# Side-chain recognition between a minibinder and shikimate kinase

Shikimate kinase phosphorylates shikimate on the pathway to the aromatic amino acids. The target here is the enzyme from Hydrogenothermaceae.

Target sequence: MRNIYLVGFMGSGKSTVGKLLAEKLGFRFVDIDQEIEKEEGKKIKDIFREKGESYFRDLEKRMIERFLGSKNLVVSTGGGLGADSENMRKMKENGTVIWLDTPLETVFERCKGDDERPLLKKNRKEIKELFEKRKKIYAQADIRISTEGKSPYQIVNEILGRIR

The starting design, a 74-residue helical minibinder: QVDYAAMVDQIHEAARNGASKAERVALIDSFIQELINELDRIGADPKAKPSEEFDAKLRMEVLEFQFEEVRAEQ

The predicted pose of the binder on its target:
């Protein structure tokens, strides 16, 4: 059975949904960021600190390529990896891409915490620009699942109904 | 204490002032290092809220996007 790739903005629940979906399908769950950290023996922030962003982007591309030829995986992608047109095309050729569509307001709610509202106000425009830019690529996914108001269990059941 | 709005403003100001592509990339890299230091502070603070970590990571993604925009320029 071909791979399933989960894309979506940070805060959309890709890892939680991906683990549950893999359990239900009898598939292996892969988180690309965790695989990178495992191979490098470092946290992503430390890879950025020590070797820079370009090095990380090369790792990211190599890591996703490893899984494109595999089968029976649920793959969680980082927000940027899944918003790259070339990566999206390759994933769609090699499996089913599912966009976990989470409203921008949900992202802002996760930033707020108890009382961080002044900090949140300072960059709302830039976050919105990023969100809208990435959404254009995520929307090219094979399947869109709205996450608003749904538990991970409900989302997984909806996915299972869409992929048979 | 990290001022994320000031970072993005400085990136845009550098472009308006004719800074080279390489200079603007270096500026964004320096801001990414500041956010990594903030993530270290949050990780070492047992009182830090999950929202602080999420916010810092989101700001890093905003800076990465600025980086992509600069690299895509002709």
């Amino acid at each position: 059975m071909r791979n399933i790739y989960l894309v979506g903005f940070m805060g959309s629940g890709k890892s939680t949904v991906g683990k549950l979906l893999a359990e239900k399908l009898g598939f292996r769950f892969v988180d690309i960021d965790q695989e990178i950290e495992k191979e490098e023996g470092k946290k992503i922030k430390d890879i950025f600190r020590e070797k820079g962003e370009s090095y990380f982007r090369d790792l990211e591309k190599r890591m996703i390529e490893r899984f494109l030829g595999s089968k029976n995986l649920v793959v969680s992608t980082g927000g940027g990896l899944g918003a790259d047109s070339e990566n999206m095309r390759k994933m769609k050729e090699n499996g089913t891409v599912i966009w976990l569509d989470t409203p921008l307001e949900t992202v802002f709610e996760r930033c707020k915490g108890d009382d961080e509202r002044p900090l949140l106000k300072k960059n709302r425009k830039e976050i919105k620009e990023l969100f809208e830019k990435r959404k254009k690529i995520y929307a090219q996914a094979d399947i869109r699942i709205s996450t608003e108001g749904k538990s991970p269990y409900q989302i997984v059941n909806e996915i299972l109904g869409r992929i048979r | 204490q990290v001022d994320y709005a000031a970072m993005v403003d400085q990136i845009h100001e550098a472009a308006r002032n004719g800074a080279s592509k390489a200079e603007r990339v270096a500026l964004i890299d320096s801001f990414i290092q500041e956010l990594i230091n903030e993530l270290d502070r949050i990780g070492a603070d047992p009182k830090a809220k999950p929202s602080e970590e999420f916010d810092a990571k989101l700001r890093m993604e905003v800076l990465e996007f600025q980086f992509e925009e600069v690299r895509a320029e002709q």

The site on the target is mostly helical, with loops contributing Phe9, Met10, Gly11 and Arg117. It mixes nonpolar side chains, such as Phe48, Val107, Leu119, Ile127 and Leu130, with many charged ones, including Lys45, Arg49, Glu53, Lys122 and Glu126. The binder meets it mainly through helix 3, with further contacts from helices 1 and 2.

All structures and effects on binding described here come from computation, not experiment. Each candidate is made from the current lead and compared with it, beginning with the starting design.

## 1. Leu58→Trp

From what the model says, Leu58→Trp likely diminishes binding greatly. Leu58, on binder helix 3, rests against the target's Phe9, Met10 and Ile127. With tryptophan, the binder cannot be placed reliably on the target, which suggests that the indole is too large for this nonpolar recess.

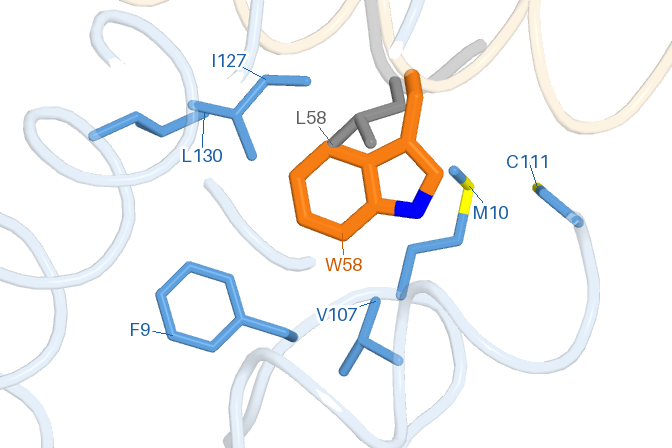
Leu58→Trp, with the old side chain in gray, the new one in orange and target residues, including Phe9, Met10 and Ile127, in blue. The close-ups each come from a single predicted structure, whose polar contacts are dashed; some don't hold up in repeat predictions, and the text doesn't count them.

## 2. Gln33→Asp/Arg59→His/Arg71→Gly

Following Gln33→Asp/Arg59→His/Arg71→Gly, the modelled complex shows severely impaired binding. His59 keeps the hydrogen bond to target Asn123, and Asp33 gives up only a glancing contact with target Phe48 and Arg49. Gly71 loses a salt bridge to target Glu53 and may also destabilize helix 3. That makes it a plausible cause, though the three effects cannot be separated.

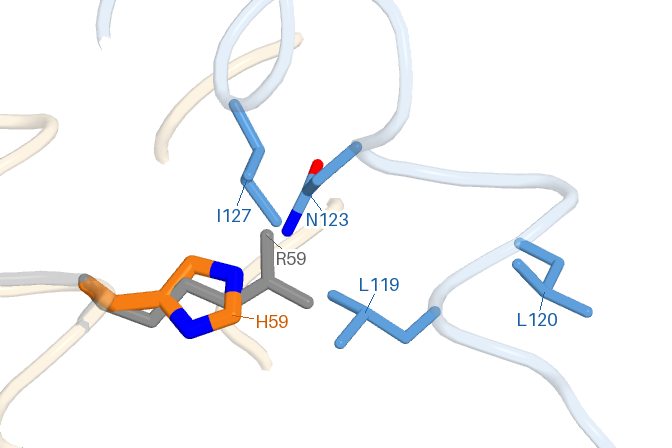
Arg59→His beside target Leu119, Leu120, Asn123 and Ile127.

## 3. Leu58→Phe

If the binder is given Leu58→Phe, it is expected to bind far worse. As with tryptophan, no dependable arrangement of the complex emerges. Both replacements are hydrophobic, so the surface formed by target Phe9, Met10 and Ile127 appears to select for leucine's size and branched shape.

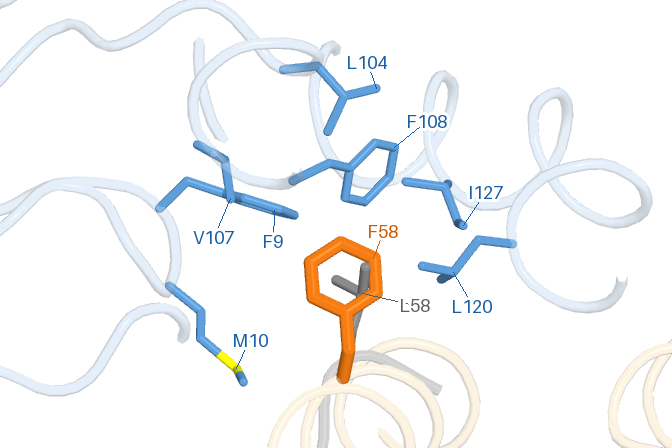
Leu58→Phe among target Phe9, Met10, Val107 and Ile127.

## 4. Val62→Ala

Under Val62→Ala, predicted binding is much worse. Val62 lies one helical turn beyond Leu58 and shares its contact with target Ile127. The alanine variant has no well-defined placement, so the loss of two methyl groups may leave this nonpolar cluster underfilled.

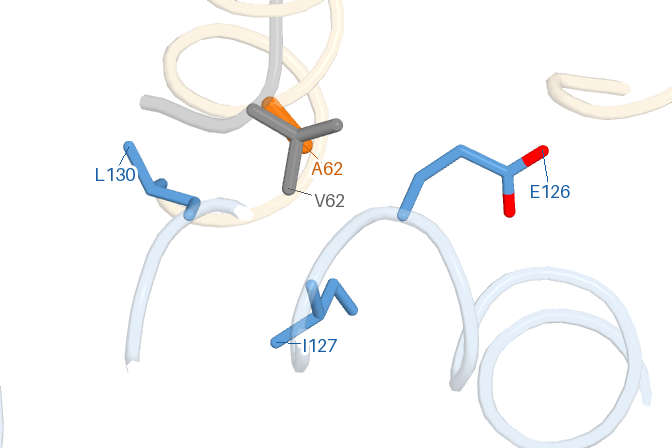
Val62→Ala near target Glu126, Ile127 and Leu130.

## 5. Val8→Thr/Phe54→Asp/Arg59→His

According to the model, Val8→Thr/Phe54→Asp/Arg59→His likely diminishes binding. On helix 1, Thr8 stays against target Glu126 and adds a hydrogen bond to Asn123. His59 also bonds to Asn123 and touches target Leu119.

The greater change is on helix 3, where Phe54 covers target Met10, Gly11, Val107, Arg110 and Cys111, while Asp54 only grazes Met10. Salt bridges from binder Lys49 and Glu69 also disappear. Losing the ring probably matters, but the mutation is not tested alone.

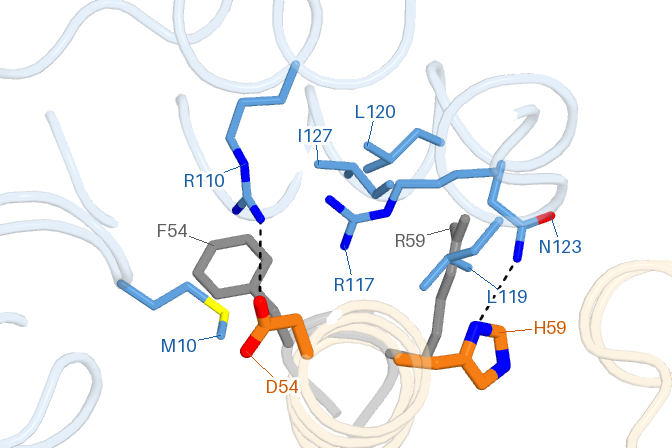
Phe54→Asp and Arg59→His with target Met10, Arg110, Leu119 and Asn123.

## 6. Ala5→Tyr

Following Ala5→Tyr, the complex shows impaired binding in the prediction. Ala5, on helix 1, sits against target Lys122. Tyrosine instead reaches target Leu119 and makes a backbone hydrogen bond with Asn123. These contacts look reasonable and do not explain the decline.

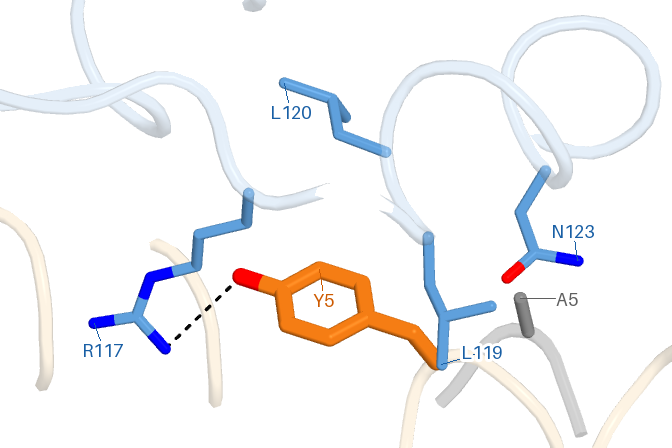
Ala5→Tyr near target Leu119 and Asn123, with the old binder superimposed on the new pose.

## 7. Phe54→Leu

Given Phe54→Leu, the binder is predicted to bind much more weakly. Leucine retains contact with target Met10, Gly11, Arg110 and Cys111 but does not reach Val107. Elsewhere, binder Val8 and Ile36 lose touch with target Glu126 and Phe48, respectively. This patch seems to need the breadth of an aromatic ring.

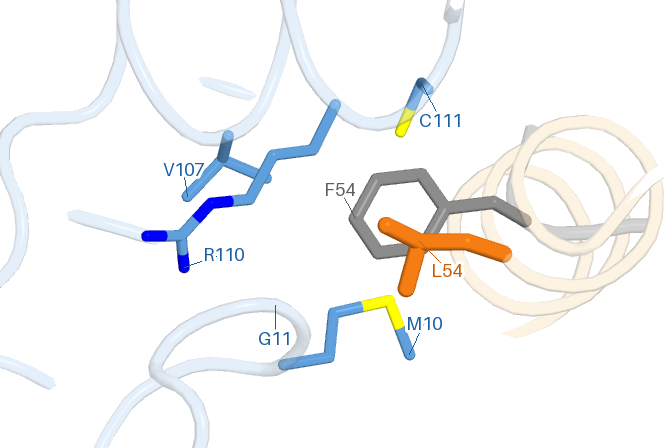
Phe54→Leu with target Met10, Gly11, Val107, Arg110 and Cys111.

## 8. Glu64→Phe

Under Glu64→Phe, computed binding is better. Glu64, on helix 3, lies against target Phe48 and forms a salt bridge with Arg57. Phenylalanine gives up that bridge and contacts both Phe48 and Glu53. A ring plausibly suits the aromatic neighbor better than a carboxylate, which is costly to remove from water. This candidate becomes the current lead.

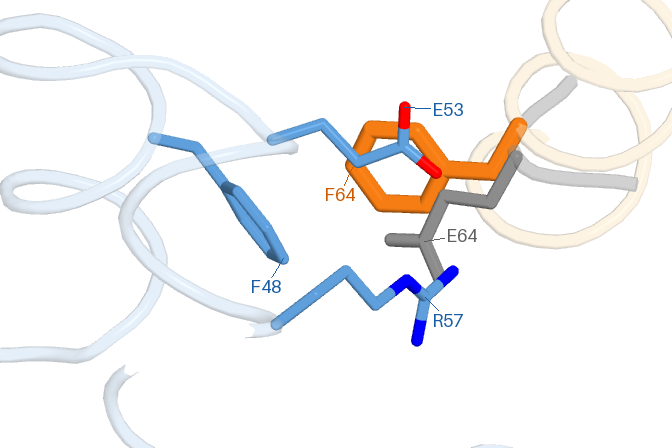
Glu64→Phe beside target Phe48, Glu53 and Arg57.

## 9. Val62→Glu

The model indicates that Val62→Glu likely weakens binding. Both side chains touch target Glu126 and Ile127, so the difference presumably lies in their chemistry. Glutamate brings a negative charge beside an acidic residue and a hydrophobic one, and neither compensates for it.

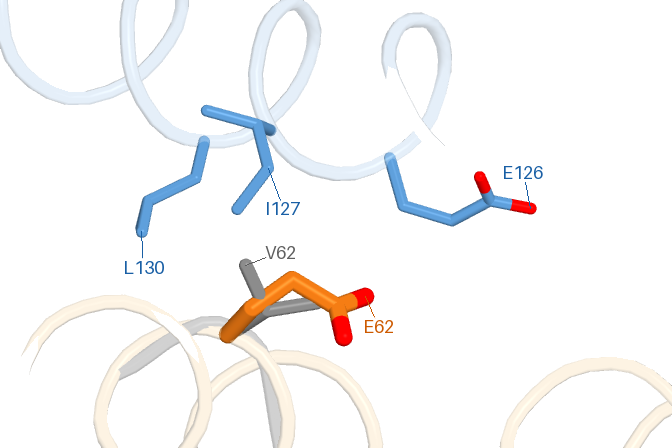
Val62→Glu with target Glu126, Ile127 and Leu130.

## 10. Val8→His

Following Val8→His, the modelled complex shows greatly improved binding. Valine merely touches target Glu126. Histidine hydrogen-bonds to that residue and to the backbone of target Lys122, while lying against Lys122 and Asn123.

More of helix 1 engages as well: binder Tyr4 meets target Pro118 and Leu119, and binder Asp9 meets Lys122. With its two ring nitrogens, the imidazole appears to anchor the helix to this polar surface. The current lead now carries His8 and Phe64.

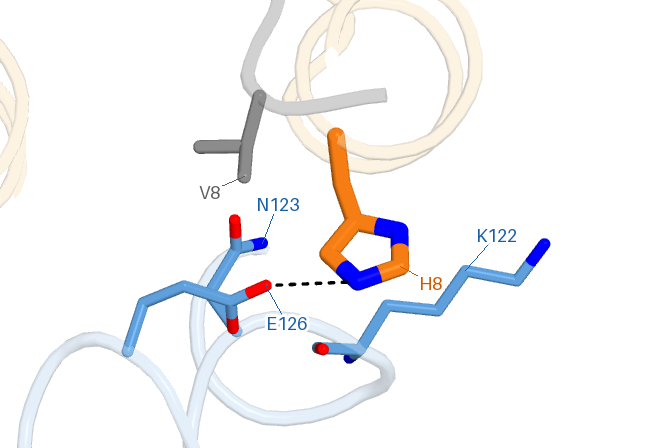
Val8→His with target Lys122, Asn123 and Glu126.

## 11. His8→Met/Arg59→Met/Gln66→Glu

If the binder receives His8→Met/Arg59→Met/Gln66→Glu, it is expected to bind far worse. Met8 still touches target Glu126 but makes neither of histidine's hydrogen bonds, and binder Asp9 loses its salt bridge to target Lys122. Met59 exchanges a hydrogen bond for packing against target Leu120 and Ile127, while Glu66 brings a like charge near target Glu129. The lost anchor and the repulsion are both credible causes.

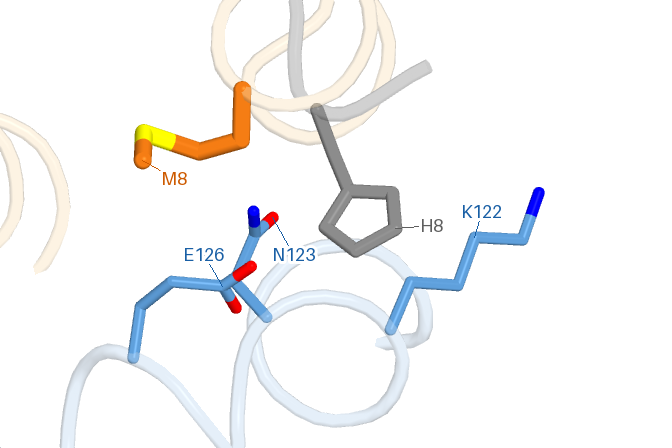
His8→Met with target Lys122, Asn123 and Glu126.

## 12. Glu69→Lys

Under Glu69→Lys, predicted binding is far worse. In the current lead, Glu69, late in helix 3, only brushes target Lys133, and its replacement finds no lasting partner. The binder shifts, breaking the bond from His8 to target Glu126 and parting Tyr4 from target Pro118 and Leu119. The penalty may come from this wider rearrangement.

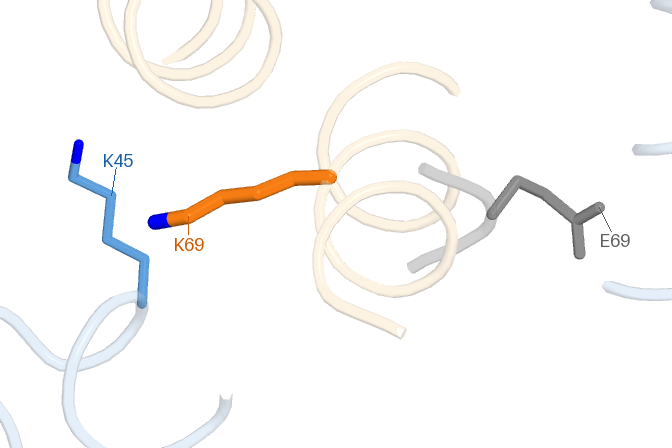
Glu69→Lys and target Lys45, with the old binder superimposed on the new pose.

## 13. Arg59→Met/Phe67→Arg/Glu69→Lys

From what the model says, Arg59→Met/Phe67→Arg/Glu69→Lys likely enhances binding. Met59 stays against target Leu119 and Asn123, without arginine's hydrogen bond. Arg67 forms a salt bridge with target Glu53, where Phe67 has no consistent contact in the current lead. Lys69 now pairs with target Glu129, and binder Glu68 with target Lys133.

Better charge matching along helix 3 is a reasonable interpretation, but no single mutation can take the credit. Met59 and Lys69 each appear in a poorer candidate above, a reminder that context matters. All three mutations pass into the current lead.

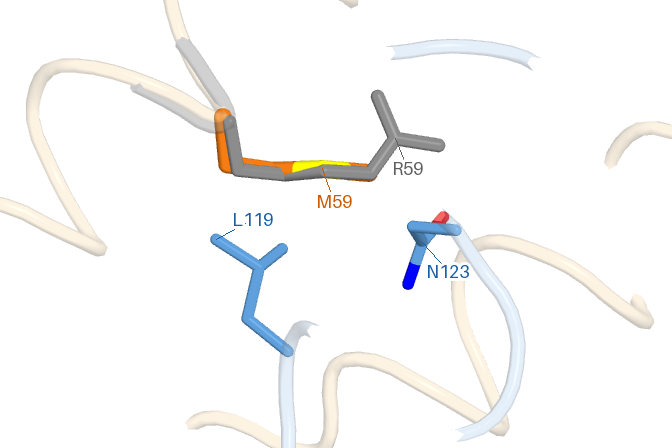
Arg59→Met beside target Leu119 and Asn123.

## 14. Ile36→Leu

Following Ile36→Leu, computed binding is essentially unchanged. On helix 2, either isomer lies against target Lys45, Phe48 and Arg49. Leucine adds a backbone hydrogen bond with Arg49 as binder Asn37 loses its bond to the same residue, perhaps an even exchange. The current lead keeps Ile36.

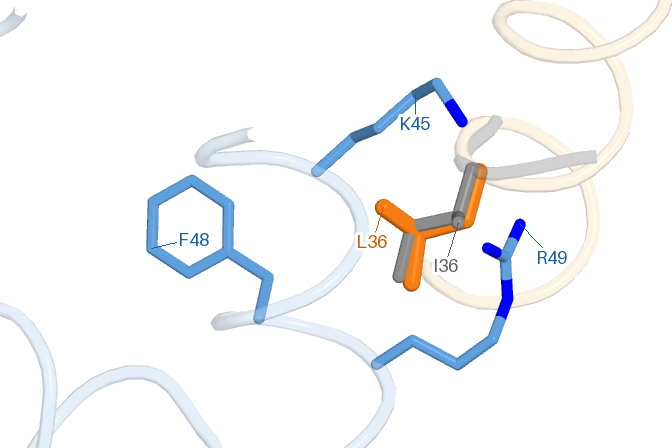
Ile36→Leu with target Lys45, Phe48 and Arg49.

## 15. Asp40→Glu

Given Asp40→Glu, the binder is predicted to bind about as well as before. Asp40, on helix 2, forms salt bridges with target Lys45 and Arg49. Glutamate keeps only the Lys45 bridge but also packs against that residue, which may offset the loss. Both acids lie near the like charge of target Asp46. Asp40 is retained.

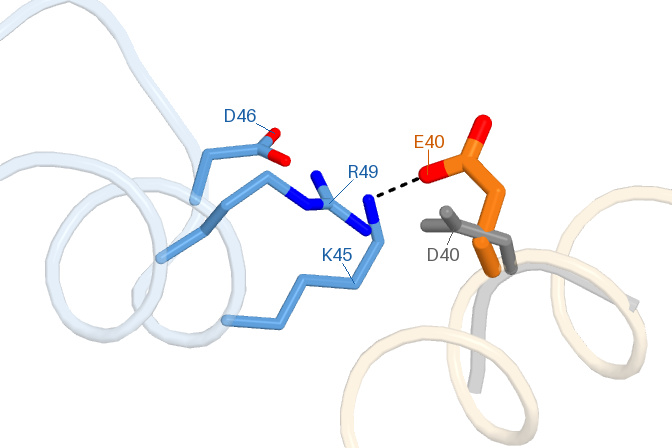
Asp40→Glu near target Lys45, Asp46 and Arg49.

## 16. Asp55→Trp

Under Asp55→Trp, modelled binding is much worse. Asp55, on helix 3, pairs with target Arg117 and touches Leu119. The tryptophan variant yields no trustworthy structure of the complex. Lost charge, added bulk or both could be responsible.

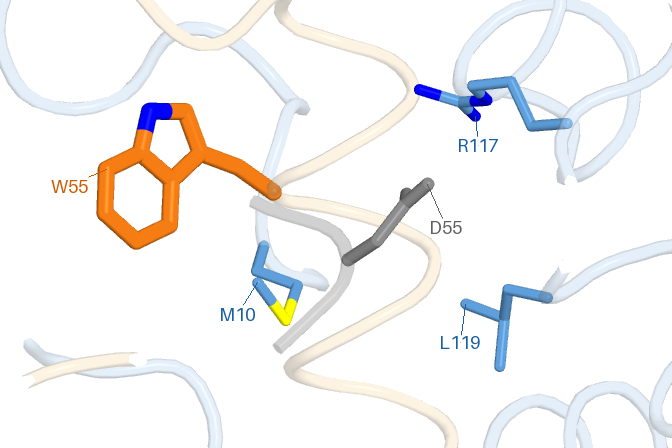
Asp55→Trp near target Met10, Arg117 and Leu119, with the variant superimposed on the earlier design's pose.

## 17. Met60→Arg

According to the model, Met60→Arg likely has little effect on binding. Both residues reach from helix 3 to target Phe48. Arginine's long side chain can apparently stand in for methionine against the ring. The current lead keeps Met60.

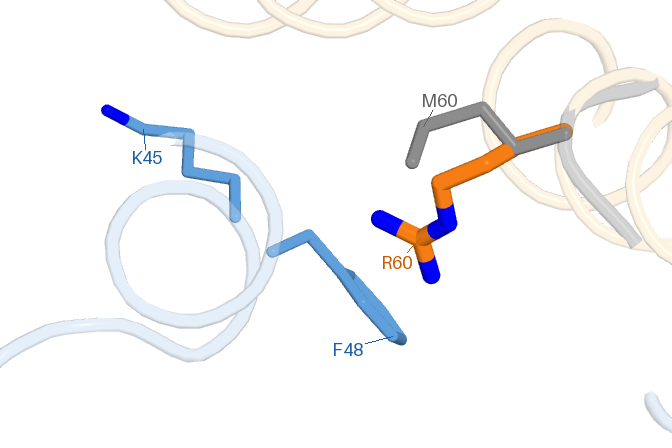
Met60→Arg beside target Lys45 and Phe48.

## 18. Gln33→Met

Following Gln33→Met, the complex shows much the same predicted binding. Gln33, on helix 2, only skims target Arg49. Methionine makes fuller contact, but this seems to add little, and the mutation is not carried forward.

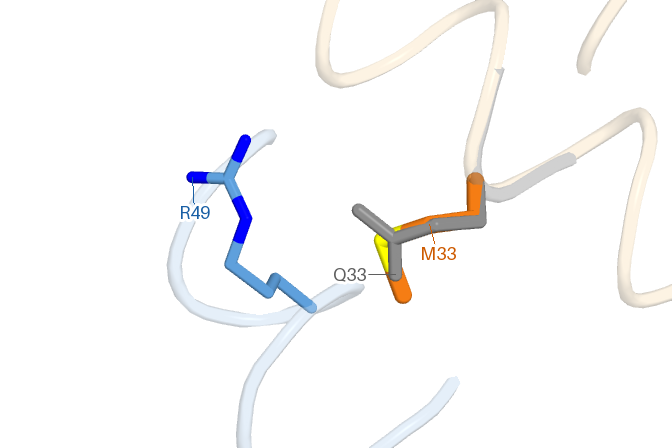
Gln33→Met beside target Arg49.

## The resulting design and the target's preferences

Candidate 13 is the best of the series, with a confidently modelled interface and far better predicted binding than the starting design. It differs from the start by Val8→His/Arg59→Met/Glu64→Phe/Phe67→Arg/Glu69→Lys.

Final sequence: QVDYAAMHDQIHEAARNGASKAERVALIDSFIQELINELDRIGADPKAKPSEEFDAKLMMEVLFFQREKVRAEQ

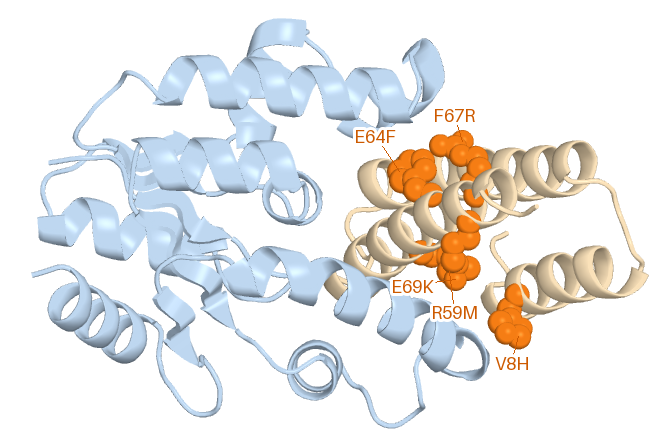
The final complex, with the target in pale blue, the binder in pale orange and side chains that differ from the start as orange spheres.

The predictions favor a closely fitted nonpolar core on binder helix 3. It consists of aromatic Phe54 over target Met10, Gly11 and Val107, branched Leu58 against target Phe9, Met10 and Ile127, and compact Val62 beside Ile127. Another aromatic ring, at binder position 64, suits target Phe48. On helix 1, they favor histidine at position 8, hydrogen-bonded to target Glu126 and the Lys122 backbone.

Around this core, the favored design matches charges: binder Asp55 with target Arg117, Glu61 with Arg57 and Arg134, Arg67 with Glu53, Glu68 with Lys133, and Lys69 with Glu129. The support for Arg67 and Lys69 comes only as a set with Met59. Binder positions 33, 36, 40 and 60 each tolerate the single mutation tried there on its own.

The predictions disfavor aromatic bulk at binder position 58, tryptophan at 55, a smaller side chain at 54, alanine or glutamate at 62, tyrosine at 5, and a lone charge reversal at 69.